# Fitting an antibody Fv to a beta-lactamase hydrolase-like protein

The target is the phosphatase-like domain-containing, beta-lactamase hydrolase-like protein from Alphaproteobacteria, possibly a single domain of it: MRIKRLNGMFTVATQVDLAKIGKIAETGYKAIVCNRPDGEGADQPGFEEMSKIARDLGLRTVYTPIALTGATEKDHAAFARVLEDMPKPILAY

The starting Fv has a heavy chain (HC) and a light chain (LC): VH: QVQLRESGPGLVKPSQTLSLTCTVSGDSIAGFFLSWNWIRQRPGRGLEWIGYILYNGITNYNPSLRSRIAISLETAKNQLSLRLSSVSAADTAIYYCARRQYDETDIDATFGFDFWGQGTLVTVSS VL: DIQMTQSPSSLSASVGDRVTITCRASHNIENYLNWYQQKPGKAPKLLIYAASNLLSGVPSRFSGSGSRTDFTLTISSLQPEDFAAYYCQQDLILPYTFGQGTRLEIK

Predicted structure:
Amino acid sequence: MRIKRLNGMFTVATQVDLAKIGKIAETGYKAIVCNRPDGEGADQPGFEEMSKIARDLGLRTVYTPIALTGATEKDHAAFARVLEDMPKPILAY
Amino acid sequence: QVQLRESGPGLVKPSQTLSLTCTVSGDSIAGFFLSWNWIRQRPGRGLEWIGYILYNGITNYNPSLRSRIAISLETAKNQLSLRLSSVSAADTAIYYCARRQYDETDIDATFGFDFWGQGTLVTVSS
Amino acid sequence: DIQMTQSPSSLSASVGDRVTITCRASHNIENYLNWYQQKPGKAPKLLIYAASNLLSGVPSRFSGSGSRTDFTLTISSLQPEDFAAYYCQQDLILPYTFGQGTRLEIK
Repeated sequence: MRIKRLNGMFTVATQVDLAKIGKIAETGYKAIVCNRPDGEGADQPGFEEMSKIARDLGLRTVYTPIALTGATEKDHAAFARVLEDMPKPILAY
Repeated sequence: QVQLRESGPGLVKPSQTLSLTCTVSGDSIAGFFLSWNWIRQRPGRGLEWIGYILYNGITNYNPSLRSRIAISLETAKNQLSLRLSSVSAADTAIYYCARRQYDETDIDATFGFDFWGQGTLVTVSS
Repeated sequence: DIQMTQSPSSLSASVGDRVTITCRASHNIENYLNWYQQKPGKAPKLLIYAASNLLSGVPSRFSGSGSRTDFTLTISSLQPEDFAAYYCQQDLILPYTFGQGTRLEIK
């Protein structure tokens, strides 16, 4: 699972592997934001399955799907609200 | 270069609280992708991980010691501390602080404890 | 907790010998296995991480192998400075746990 820190509060990642949510918590992230729509790829874990594991580890999660065709005005507004409301640092995928 | 140094009383009486400080130089204790760990080595017993603390104060403790441990940060002094309450002779050990680093681009990458302090002997005796 | 068992507990060998130390985990730990060297009166020193990756600055005579539950540290040609204790350690699941150690004595 590849990650890239964009600033001190925000990191982007490739697909979150369910087996690595413990490592995400261990690294010090407090929230996971899922931008990937459910069903986008084969063998993709669903948001609810990821969220269940993350909550058991004390992480906050939010689902903000963004289609591959591009973010809408609503998507930008939703994501801006997430950046304000969620505990930092955030890992988004 | 990163250096860690443990300090504290070498002798502690039974039932008292063991209190140690680790001073870090050459690196910031507030760094992301790092954990700051306490590890002890009891005579003839090998190495035992006590717990870690992250820059944001998140801790994890060995379940065998959890009820007696408190690890904290003093970011302004670039220090971490260990308190172990209600000590007995079984807590006599060399205590180490150690750094663990995580990869900034691959969360699956695993590293060991790459920097250790020199260790400090704590004897619990009346 | 994941138990780590080293074999042998101690061994004697001559300079130039090939030495092998084994470590067995009670559960599958994938490649989340590290090796440390500890000389008398000193802190442990990381040699190998992720089962087989040699830390920069560690002599190339040291190597690690294995996966899942069975791991091996090898010294291809023993040197006098290799007299030490050796520990394996898993870092897949908290609490992190160490093997009981192997004491290597030079004959």

The site spans the target's N-terminal M1–R5, a helix bearing K20, K23, E26 and T27, the G28–K30 loop and nearby P89. Numbering is sequential along each chain, and residues without HC or LC belong to the target. Every structure and binding outcome here is predicted, not measured. Each mutant is built on the incumbent, the best design so far, and compared with it.

## HC L54H + HC D108L + LC L94R

HC L54 packs on E26, LC L94 grazes it, and HC D108 bonds to K20 and the M1 backbone. How do these replacements fare?

The calculation disfavors them and finds no reliable pose. Leucine cannot form the K20 salt bridge, one possible cause.

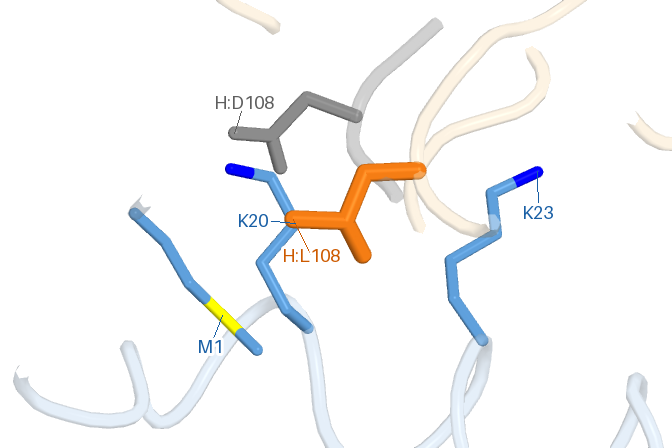
HC D108L near M1, K20 and K23, with the old side chain gray, the new orange and target residues blue. Only one of the repeated predictions is pictured each time, with dashes for its possible hydrogen bonds; the text goes by what most predictions agree on, which may be fewer bonds.

## HC Y55F + HC D106I + LC D91W

HC Y55 brushes G28 and P89, HC D106 skims M1–I3, and LC D91 hydrogen-bonds to K23 through its backbone. What does added hydrophobicity do?

The calculation is indifferent. LC W91 keeps the backbone bond and packs on K23, but HC D108 loses its bond to M1. The changes may cancel.

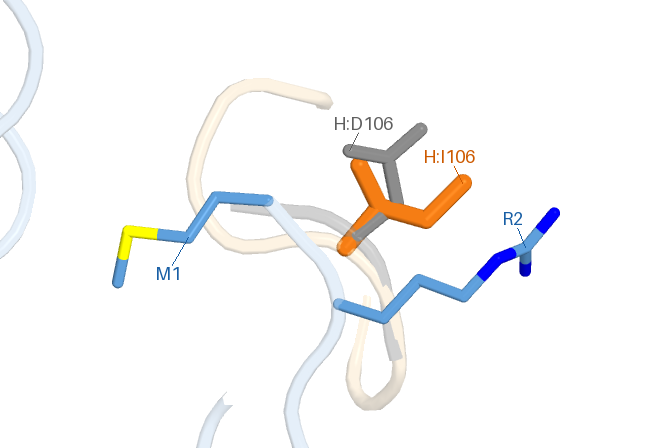
HC D106I near M1 and R2.

## HC S28K + HC D106S + HC D108P

HC S28 has no stable contact, HC D106 skims M1–I3, and HC D108 holds M1 and K20. What happens with lysine, serine and proline?

This mutant is disfavored, with no dependable pose. Again the K20 salt bridge is impossible, and proline may also distort CDR-H3.

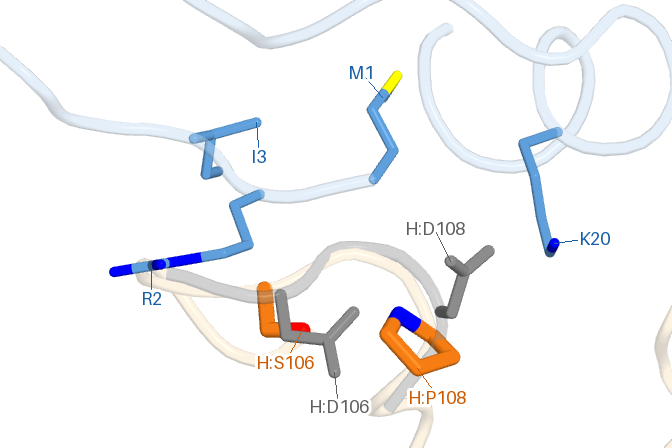
HC D108P + HC D106S near M1, R2, I3 and K20.

## HC L54W + HC Y102F + HC D106Y

HC L54 and HC Y102 pack on E26, the latter also hydrogen-bonding to it, while HC D106 skims M1–I3. How do these aromatics compare?

The calculation rates them about level with the incumbent. The pose shifts: HC W54 reaches T27 and P89, and HC Y106 bonds to R2. Losing the HC Y102 hydrogen bond and some CDR-H1 packing may offset those gains.

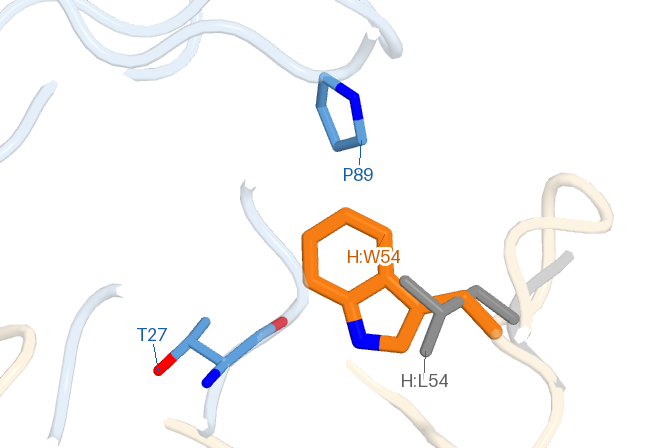
HC L54W near T27 and P89, with the old binder laid onto the new pose.

## HC Y55F + HC T105E

HC Y55 brushes G28 and P89, while the HC T105 backbone bonds to R2 and I3. What follows from phenylalanine and glutamate?

The calculation favors this mutant, which becomes the incumbent. HC E105 keeps the backbone bonds and adds a salt bridge to R2, HC F55 still brushes P89, and HC F33 gains R5. Charge pairing is a plausible reason, though neither replacement is tested alone.

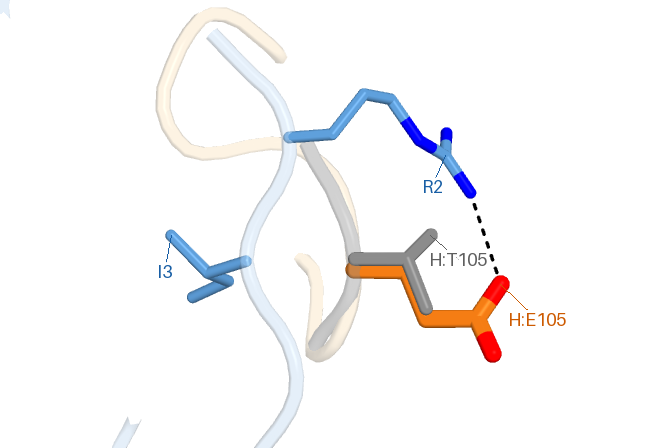
HC T105E near R2 and I3.

## HC F32M + HC N56S

HC F32 packs on R5, Y29 and P89, and HC N56 bonds to the G28 backbone. How do methionine and serine compare?

They are strongly disfavored, and no trustworthy pose emerges. Serine may be too short to reach G28, but this pair cannot assign blame.

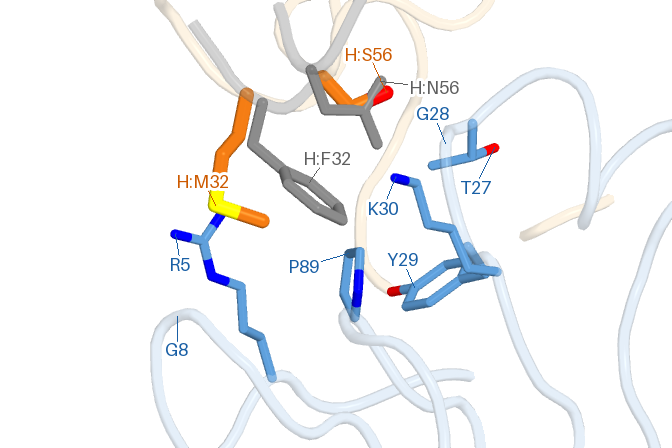
HC F32M + HC N56S near R5, G28, Y29 and P89, laid onto the earlier pose.

## HC F32L + HC Y102I

HC F32 rests on R5, Y29 and P89, and HC Y102 on E26. What if both become aliphatic?

The calculation shows no real preference. HC L32 loses steady contact and CDR-H3 drops backbone bonds to M1 and I3. New packing, including HC I102 on T27, may compensate.

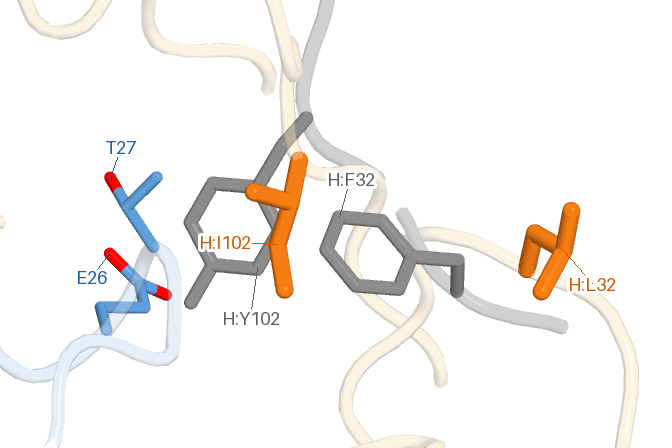
HC F32L + HC Y102I near E26 and T27, with the old binder laid onto the new pose.

## LC L92Q + LC Y96H

LC L92 grazes K23, and LC Y96 hydrogen-bonds to E26. What do glutamine and histidine bring?

The pair is disfavored by the calculation, leaving the pose uncertain. The shorter histidine may fail to reach E26.

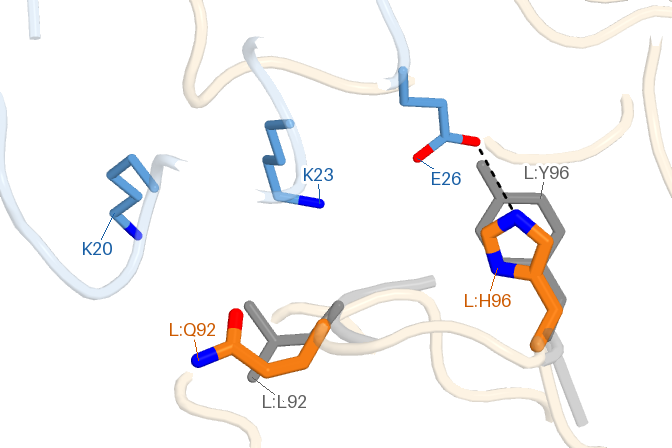
LC Y96H + LC L92Q near K20, K23 and E26.

## HC Y102L + HC E105T + LC E30N

HC Y102 packs on E26, while HC E105 and LC E30 form salt bridges to R2 and K20. Where do these replacements lead?

They are heavily disfavored, with no credible pose. Threonine is tolerated in the starting design, so the reversion alone seems insufficient. Losing both salt bridges together may matter.

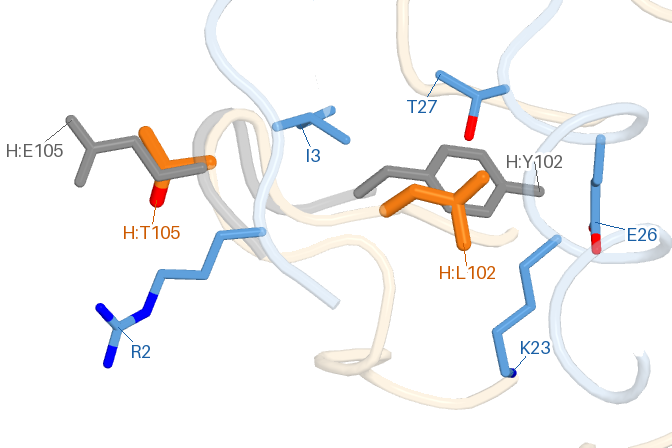
HC E105T + HC Y102L near R2, I3, K23, E26 and T27.

## HC F33L + HC E105W

HC F33 covers I3, R5 and T27, and HC E105 bonds to R2 and I3. What happens when one shrinks and the other grows?

The calculation strongly disfavors the mutant and cannot place it reliably. Leucine may cover too little surface, and tryptophan offers R2 no negative charge.

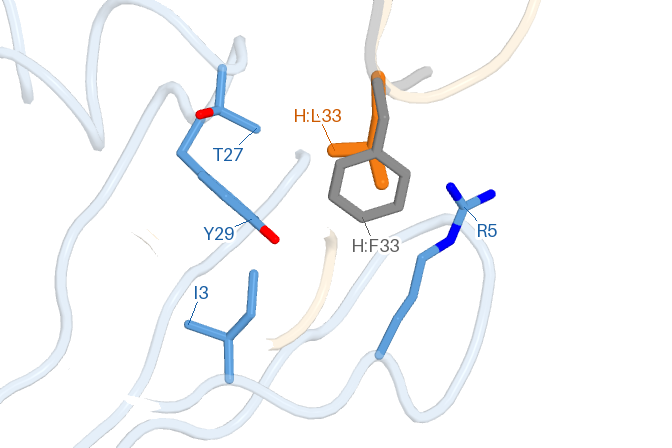
HC F33L near I3, R5, T27 and Y29, laid onto the earlier pose.

## HC E104L + HC E105F

HC E104 grazes I3, and HC E105 bonds to R2 and I3. What if both turn hydrophobic?

This is sharply disfavored, without a convincing pose. Removing two acids probably suits the arginine-bearing N-terminus poorly.

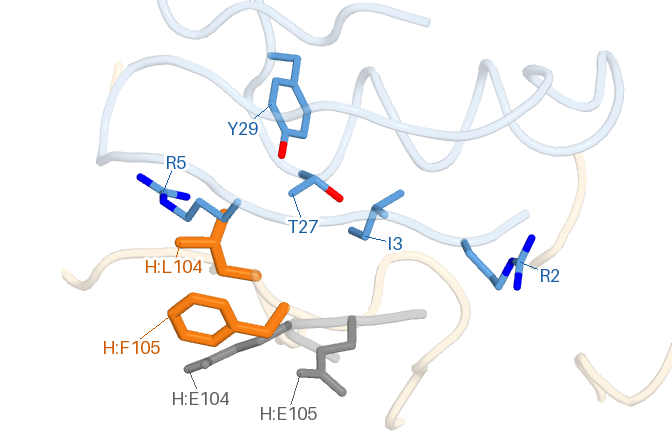
HC E105F + HC E104L near R2, I3 and R5.

## HC L54N + HC I58H

HC L54 lightly touches E26–G28, and HC I58 packs on G28 and K30. What if both turn polar?

Favored by the calculation, this mutant takes over as incumbent. HC N54 hydrogen-bonds to the A25 and E26 backbones, while HC H58 packs on A25 and bonds to the L57 backbone. HC F33 also gains a backbone bond to T27. Together, the new side chains probably satisfy exposed carbonyls at the helix end.

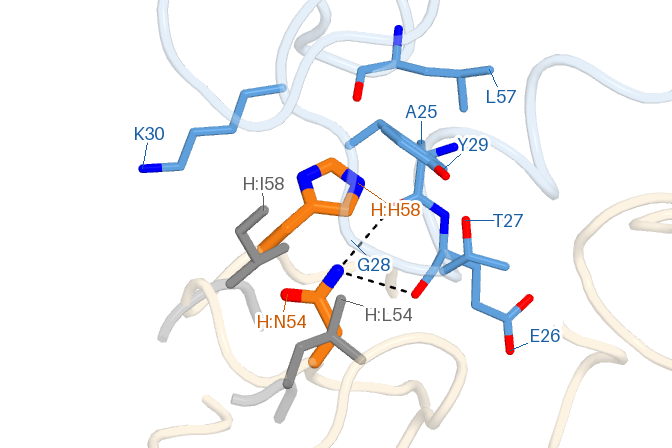
HC L54N + HC I58H near A25, E26, G28 and L57.

## HC S35R + HC Y102F

HC S35 and HC Y102 both hydrogen-bond to E26, and the tyrosine also packs on K23 and T27. How do arginine and phenylalanine fare?

The calculation disfavors them by a wide margin and yields no firm pose. HC Y102F appears in an earlier neutral mutant, so suspicion falls on arginine, perhaps too bulky here despite complementing E26 in charge.

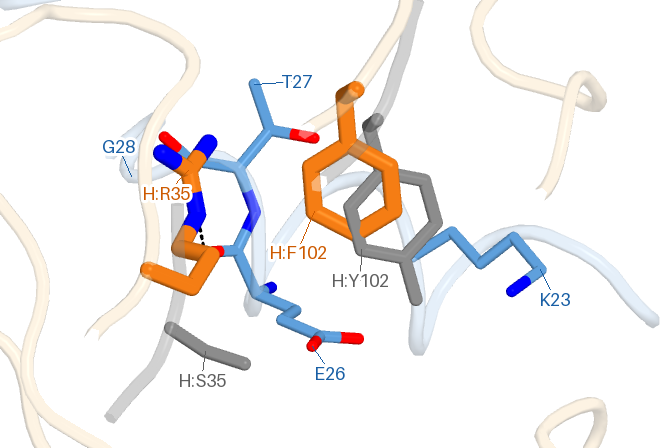
HC Y102F + HC S35R near K23, E26 and T27.

## HC F32M + HC I107L + LC I93Y

HC F32 packs on R5, T27–Y29 and P89, HC I107 on M1, K23, I24 and T27, and LC I93 on nothing consistently. What does this reshaping do?

It is favored and becomes the incumbent. HC L107 keeps the backbone bond to M1 and packs on M1, I3 and I24, possibly a better hydrophobic fit. HC M32 retains G28, Y29 and P89, HC F33 gains Y29, and LC Y93 brushes A19. No replacement is isolated, but tolerance of methionine casts suspicion on the earlier HC N56S.

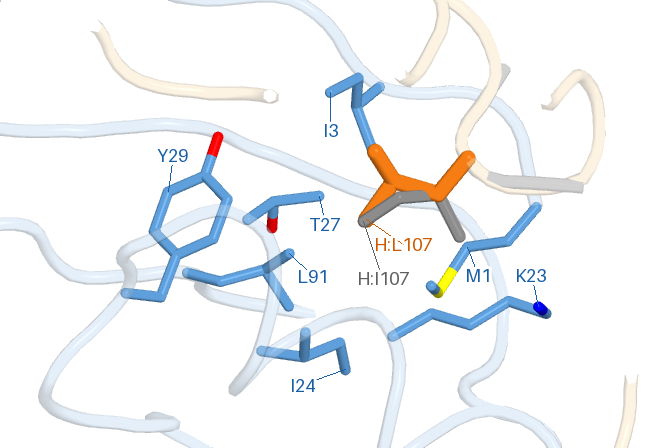
HC I107L near M1, I3, K23, I24 and T27.

## HC F33I + HC D106W

HC F33 spans I3, R5, T27 and Y29, while HC D106 skims M1–I3. What do isoleucine and tryptophan change?

The mutant is strongly disfavored by the calculation. HC W106 packs on R2, but HC I33 only grazes R5 and T27 and lacks the T27 backbone bond. Losing the ring is the likelier cause, consistent with the HC F33L mutant.

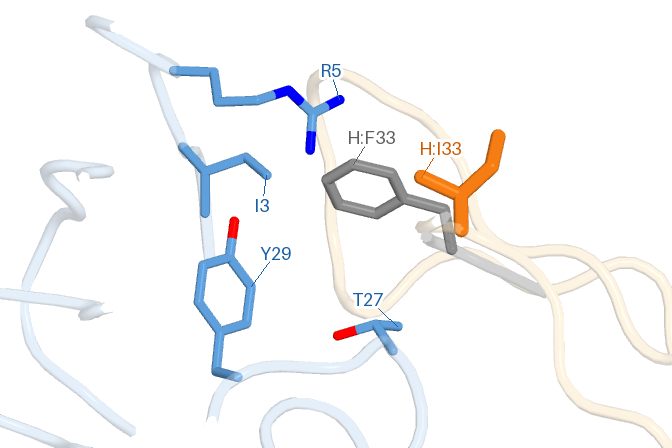
HC F33I near I3, R5, T27 and Y29.

## HC Y102F + HC L107E + LC Y32D

HC Y102 bonds to E26, HC L107 packs on M1, I3 and I24, and LC Y32 lies against K20 and K23. What comes of one less hydroxyl and two more acids?

The calculation disfavors the combination. LC D32 forms salt bridges to both lysines, but HC F102 cannot hydrogen-bond to E26, HC E107 loses I3 and I24, and LC D91 releases K23. A charge on that hydrophobic patch is probably costly.

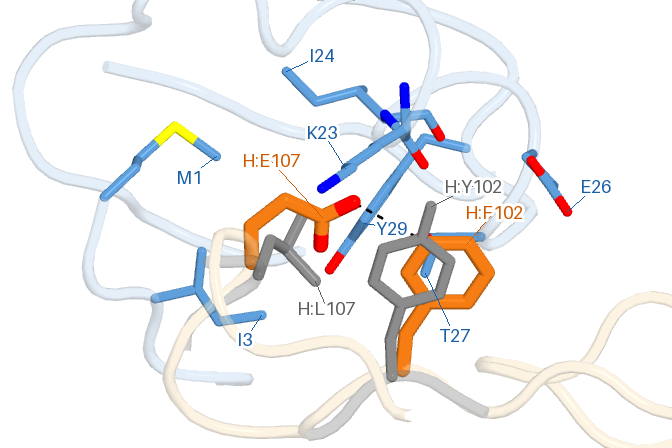
HC L107E + HC Y102F near M1, I3, I24 and E26.

## What the target wants

The best design carries HC F32M + HC L54N + HC Y55F + HC I58H + HC T105E + HC I107L + LC I93Y. The calculation strongly favors it over the start, with moderate confidence in its interface.

Its sequences are: VH: QVQLRESGPGLVKPSQTLSLTCTVSGDSIAGMFLSWNWIRQRPGRGLEWIGYINFNGHTNYNPSLRSRIAISLETAKNQLSLRLSSVSAADTAIYYCARRQYDEEDLDATFGFDFWGQGTLVTVSS VL: DIQMTQSPSSLSASVGDRVTITCRASHNIENYLNWYQQKPGKAPKLLIYAASNLLSGVPSRFSGSGSRTDFTLTISSLQPEDFAAYYCQQDLYLPYTFGQGTRLEIK

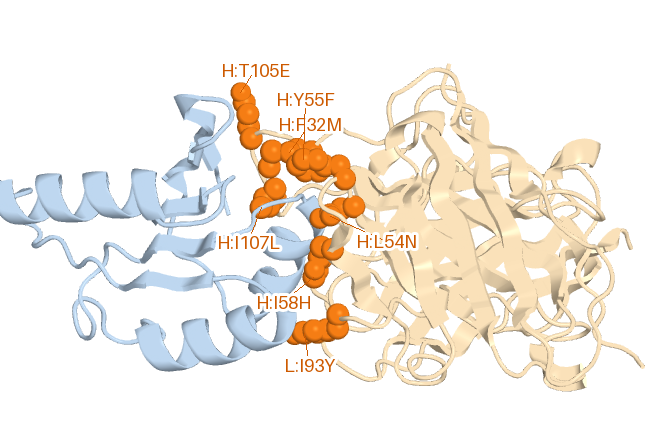
The final complex, with the target pale blue, the binder pale orange and changed side chains as orange spheres.

The predictions favor an aromatic ring at HC 33 across I3, R5, T27 and Y29, and an aliphatic side chain at HC 107 against M1, I3 and I24. They favor hydroxyls around E26, from HC S35, HC Y102 and LC Y96, and amides at HC 54 and HC 56 for the backbone of A25, E26 and G28. Acids at HC 108 and LC 30 suit K20. Glutamate appears to suit HC 105, although the final model retains only its backbone bond to I3.

Since every mutant combines replacements, these preferences are inferences. The predictions advise against stripping those acids, shrinking HC F33, crowding HC 35 or putting a charge at HC 107.